# A Nanobody Against the Ribonuclease P Protein

The target was the ribonuclease P protein component of a Gammaproteobacteria bacterium: MHDSQEQKLEFQLPKRCRLTGSAQFGAVFSQHKKVSNRHFRILVRYKHDQSDSRIGIIVSRRVSRKAVNRNRIKRQLREAFRLNRHKLKNMDLIVIAHRICETATNDELSGSVIKLLRKLES

The starting nanobody was: EVQLVESGGGLVQAGGSLRLSCAASGFTVSNYDMYWYRQAPGKEREWVAAIFREGATNYADSVKGRFTISRDNSKNTVYLQMNSLKPEDTAVYYCNVEPFGDEPTDDGYWGQGTQVTVSS

Predicted structure:
């Protein structure tokens, strides 16, 4: 019963707000604006429709060989996007984690990516 | 002048291997994200593999485990090793470098492409 507390925190990002497949990733890779800091680089492709913004997340084994840690980083990024996506207009984002994320705390990860997302609101 | 020249394509039987090369000039490959794309007849161009400036790699699901992107900085060249080839891999393969500029409409640069044909 109460093991669902983590599930309650999972008001998960809808599938329509996630980049899926090689076509969507490829569109961002080939044409984008970039913002970065010490933890992340974000590739941003603006869309011409009024569709929801979408996120793709890349945390490679070079960041951490431990899957649980890569998933921790991904979860922090999804949560930050979910809470801030209403401020992001018509964007497809790819977030690429840098190696320093391996040892970053959850608060550091969240604060770092939120700073980058705020640059995209202007 | 930025230039990307692909080579190494050809005809190969299913199950075979090919190694594609992308020789770059006008920029240093290790300073930018580099990609392989492919386009089959009548289909949209699709992303296949990425090698990021930090050295991390990423692959489309359809090629994961079979294709390997790599680079040799001394030759300013990016490679795509393609193993266990299938007829569905038949396409023109393009090398691409990310946009250099910071404007939303900036495009990267593309090579001319190299044909890969996988016979059954």

The site combined a hydrophobic patch (target F25, F29, I58 and I96) with a polar, largely basic rim (target K34, S36, R41, S60, R62 and H98). Both chains are numbered sequentially, without antibody numbering conventions. All structures and binding outcomes here were predicted computationally, and none was measured in an assay. Each trial applied swaps to the parent, the best design up to that point.

## The CDR loops and their footing

Trial 1 made R53I/P99F/D106N, and computed binding went down sharply. In the parent, binder R53 lay against target R41, P99 rested on target S30, Q31 and H32 while hydrogen bonding through its backbone to target K34, and D106 was peripheral. The variant had no reliable pose, so the damage could not be traced to one swap.

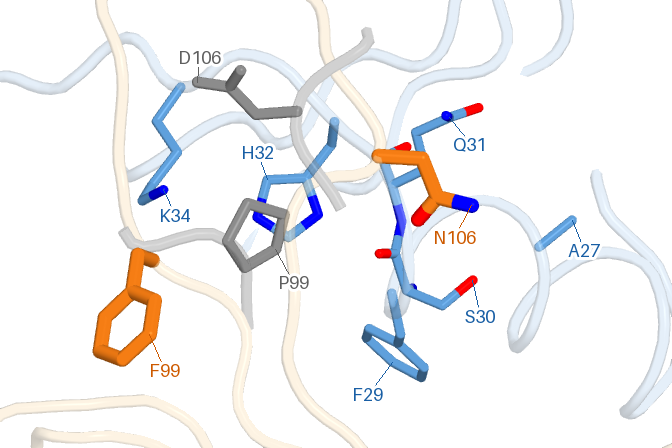
P99F and D106N near target S30, Q31, H32 and K34, with old side chains gray, new ones orange and target residues blue. Throughout, dashed lines are the polar contacts of just the one model drawn; the discussion ignores those that don't recur across predictions.

Trial 2, Y35N/F52Y/G108S, was far less likely to bind, by the model. Binder Y35 and F52 had both covered target F29, with F52 also reaching target I58 and I96, while G108 formed a backbone hydrogen bond with target S30. No dependable pose emerged. Removing one ring and adding a hydroxyl to the other may have suited the hydrophobic patch poorly.

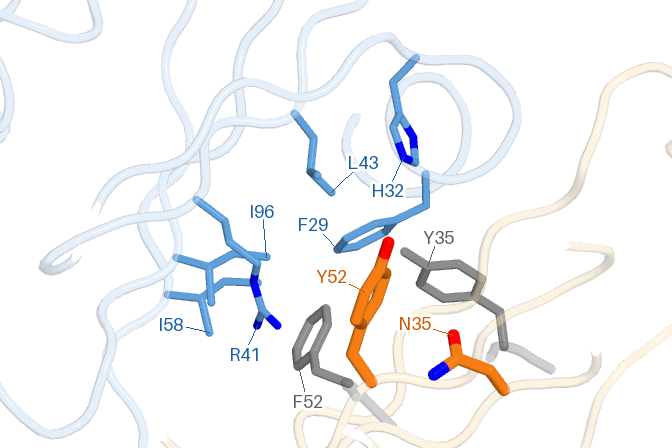
F52Y and Y35N beside target F29, I58 and I96.

In trial 3, A56V/F100N/D106L, predicted affinity decreased greatly. Binder V56 settled against target S60, which alanine had only brushed. N100 grazed target K34 and S36, and L106 held no lasting contact. The pose shifted, moving binder Y37's hydrogen bonding from the backbone of target G26 and S30 to that of F29. These changes did not explain so large a loss.

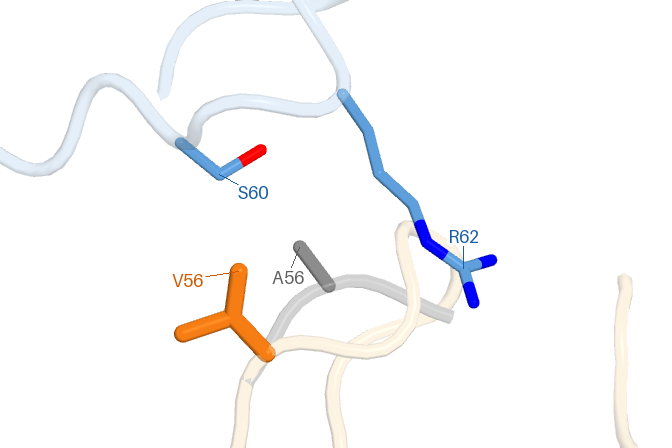
A56V beside target S60 and R62.

Trial 4 tested E103G alone, with a strongly negative predicted effect. Binder E103 had only skimmed target H32, yet the variant could not be placed with confidence. Glycine may have loosened CDR3, or the lost negative charge may have mattered against this basic surface.

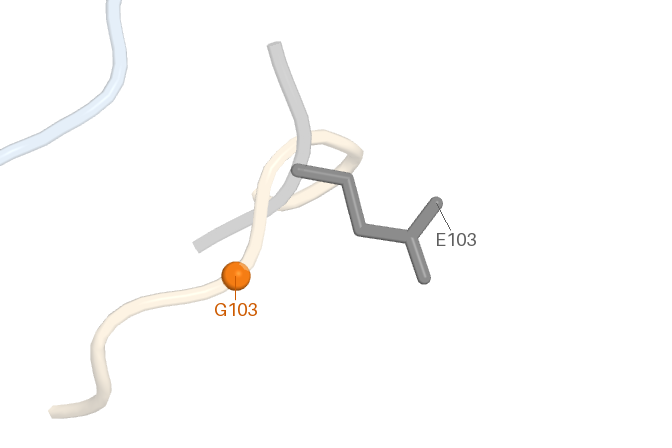
E103G, with no target residue close enough to draw.

## CDR2 and the hydrophobic patch

With F52W/E54R/N58Y in trial 5, computed binding went down steeply. Binder F52 and N58 had both touched target I58, and E54 had formed a salt bridge with target R41 and a hydrogen bond with target H98. The new pose was uncertain. Two larger rings could have crowded the patch, while arginine would have faced a like charge.

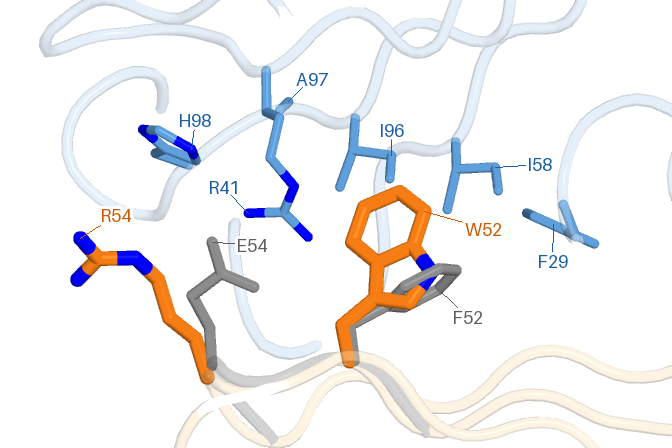
F52W and E54R among target F29, R41, I58, I96 and H98.

Trial 6 introduced R53Q/G55R/D102Y and was much less likely to bind, by the model. Binder R53 had leaned on target R41, G55 had sat near target R62, and D102 near target K33 and K34. Again no convincing pose formed. Placing an arginine by one basic stretch and removing an acid from another may have been unfavorable.

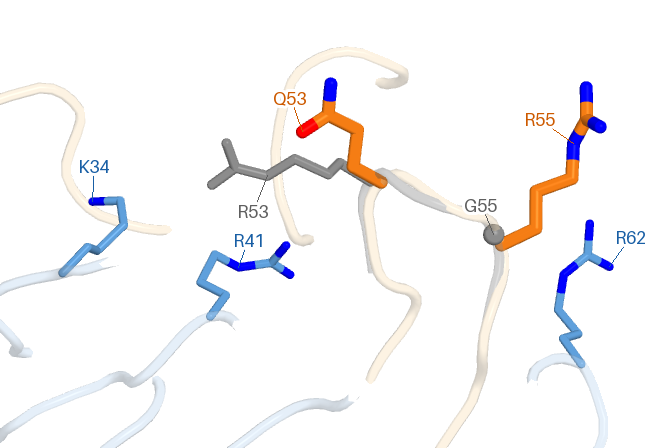
R53Q and G55R with target K34, R41 and R62.

In trial 7, N58M/G101S/T105S, predicted affinity increased. Binder position 58 exchanged its contact with target I58 for packing against target F25 and F29, a plausible setting for a flexible, nonpolar methionine. S101 stayed at the fringe of target K34, and S105 lost threonine's backbone hydrogen bond to target Q31.

The pose also shifted. Binder Y37 now bonded to the backbone of target F29, D61 replaced E46 as the partner of target S22, and D102 engaged target K34, V35 and S36. No swap could be credited separately, and all three were carried forward in the new parent.

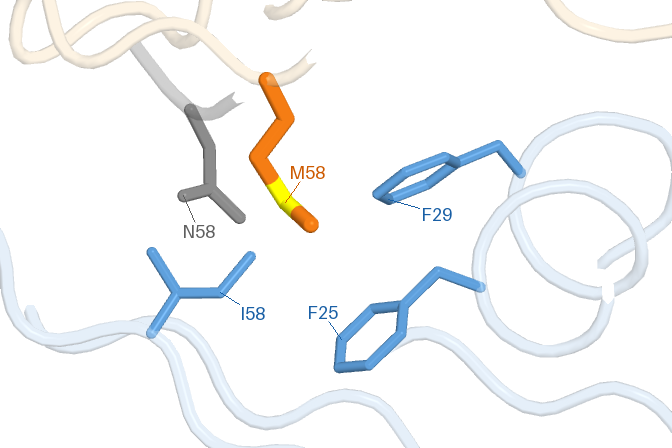
N58M beside target F25, F29 and I58.

## The polar rim

Trial 8 combined D33E/Y35E/E54D, and the predicted effect was strongly negative. Binder D33 and E54 had both paired with target R41, and Y35 had covered target F29. The nanobody adopted a different pose, with E33 bonding to target S60 and the backbone of R61, E35 pairing with target R61, and D54 with target R62. The new salt bridges apparently did not compensate for the original arrangement.

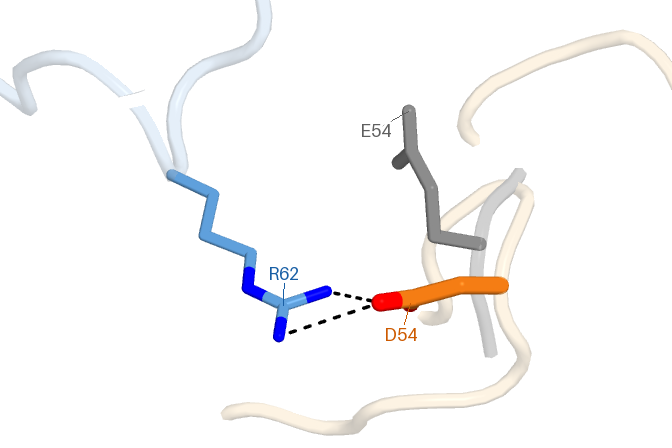
E54D beside target R62, with the old binder laid onto the new pose.

For trial 9, Y35A/P99A/D102R, computed binding went far down. Binder A35 no longer reached target F29, and A99 lost the backbone hydrogen bond to target K34. Where D102 had bonded to both the backbone and side chain of target S36, arginine made only glancing contact and brought a positive charge near target K34. Binder D61 also lost a bond to target S22. Any of these losses could have outweighed a new contact between binder A56 and target S60.

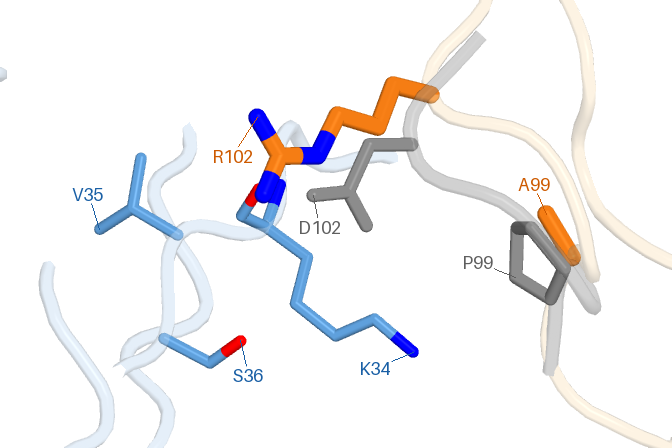
D102R and P99A near target K34, V35 and S36.

Trial 10, P99V/F100Y/S101D, left predicted affinity essentially unchanged, and the parent was kept. Binder V99 gave up the backbone bond to target K34, and Y100 remained marginal. D101, however, gained a salt bridge with target K34 and a hydrogen bond with target S36, and a few contacts appeared elsewhere. Gains and losses may have cancelled. Proline at position 99 was evidently replaceable in this combination.

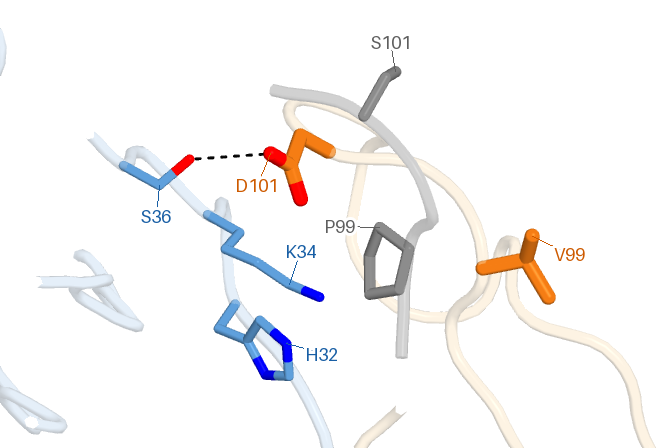
S101D and P99V near target H32, K34 and S36.

Trial 11 made N31D/M58H/D102E, and predicted affinity decreased markedly. Binder position 31 remained away from the target. The more polar H58 touched target I58 but abandoned target F25 and F29. E102 kept both bonds to target S36 and reached target K119, though it no longer packed against K34 and V35. Binder D61 lost its backbone bond to target S22. Reduced cover of the aromatic patch was one plausible cause.

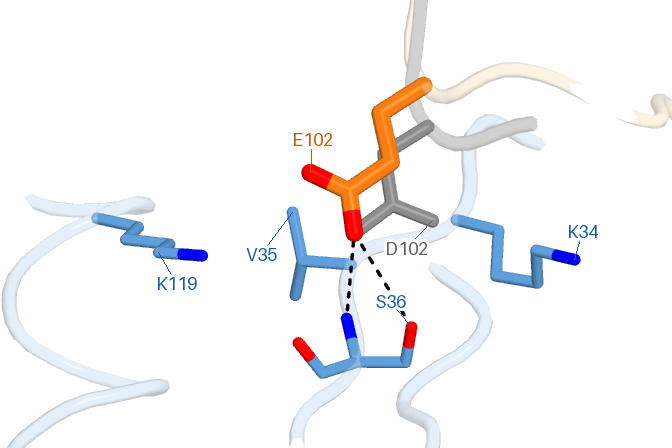
D102E with target K34, V35, S36 and K119.

## CDR1 and CDR3 at the basic surface

Trial 12 isolated D33E, which made the design far less likely to bind, by the model. The salt bridge to target R41 survived. Elsewhere, binder D61 lost its backbone bond to target S22, and D102 lost its hold on target V35 and the backbone of S36. One extra methylene may have displaced the binder enough to disturb distant contacts, even though the charge was conserved.

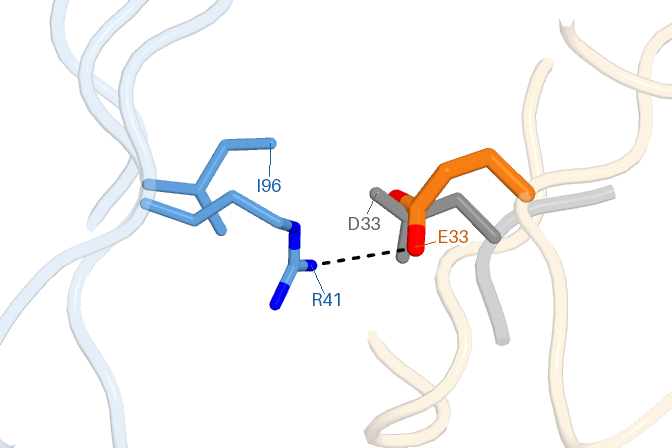
D33E beside target R41 and I96.

With E98H in trial 13, computed binding went down. Binder E98 had formed a salt bridge with target K34, whereas the histidine rested against target H32. A mostly neutral ring probably could not replace that charge pair.

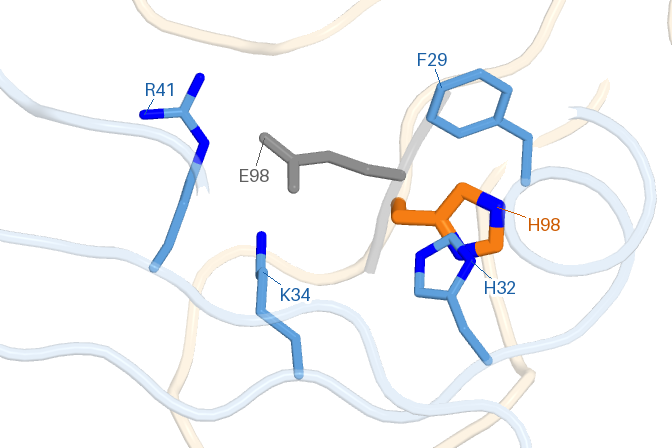
E98H among target F29, H32, K34 and R41.

The predicted effect of R53M/E98P/P99F in trial 14 was large and negative. Binder M53 still lay against target R41, now without the like charge. P98 traded the salt bridge to target K34 for contact with target H32, and F99 lost its backbone bond to K34. Binder D61 and D102 also shed contacts. Any relief of repulsion seemed insufficient to offset the weakened grip of CDR3.

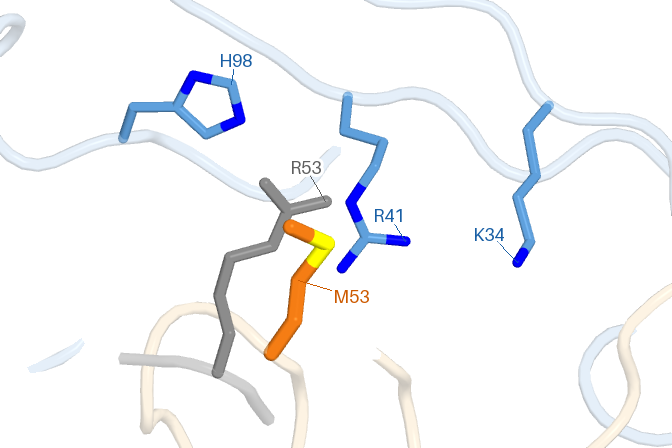
R53M near target K34, R41 and H98.

Trial 15 tested D106N alone, and predicted affinity increased, making this variant the parent. Neither residue at binder position 106 touched the target consistently, and the only new contact was between binder A56 and target S60. The effect was presumably indirect, perhaps through less repulsion within the acidic CDR3. The same swap had accompanied a large predicted loss in trial 1, on a different parent and with two other changes.

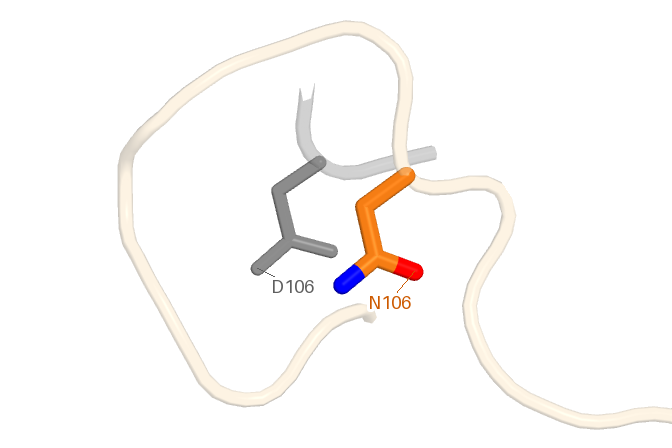
D106N, with no target residue close enough to draw.

## The interface as a whole

The best design carried N58M/G101S/T105S/D106N. Its interface was modelled with confidence, and its computed binding was far above that of the starting nanobody.

Its sequence was: EVQLVESGGGLVQAGGSLRLSCAASGFTVSNYDMYWYRQAPGKEREWVAAIFREGATMYADSVKGRFTISRDNSKNTVYLQMNSLKPEDTAVYYCNVEPFSDEPSNDGYWGQGTQVTVSS

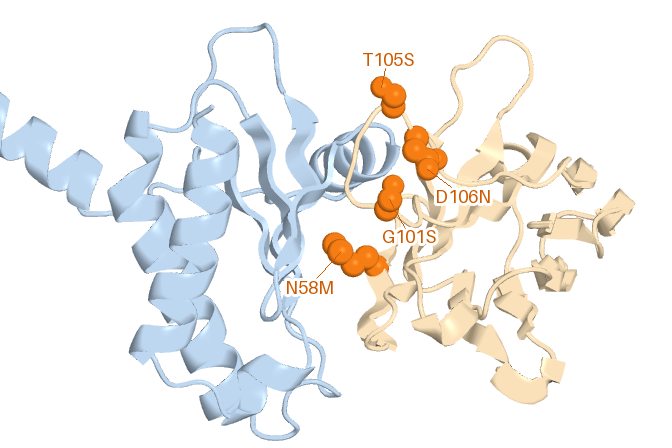
The final complex, with the target pale blue, the binder pale orange and side chains that differ from the start shown as orange spheres.

The predictions favored aromatic and nonpolar cover over target F25, F29, I58 and I96, supplied by binder Y35, W47, F52 and M58. Binder Y37 and D61 added hydrogen bonds to the target helix at F29 and S22. Every variant that replaced Y35 or F52, or put tyrosine or histidine at position 58, had lower computed binding, although each carried other swaps too.

Along the rim, the predictions favored well-placed acids: binder D33 and E54 against target R41, E98 against target K34, and D102 at target S36. Single swaps gave the clearest evidence, supporting the short aspartate at position 33 and glutamate at 98. Away from the main contacts, they supported glutamate over glycine at binder position 103 and asparagine over aspartate at 106. The changes to avoid, by the model, were lengthening D33, removing the charge of E98 and, less certainly, stripping cover from target F29 or adding arginines opposite the basic rim.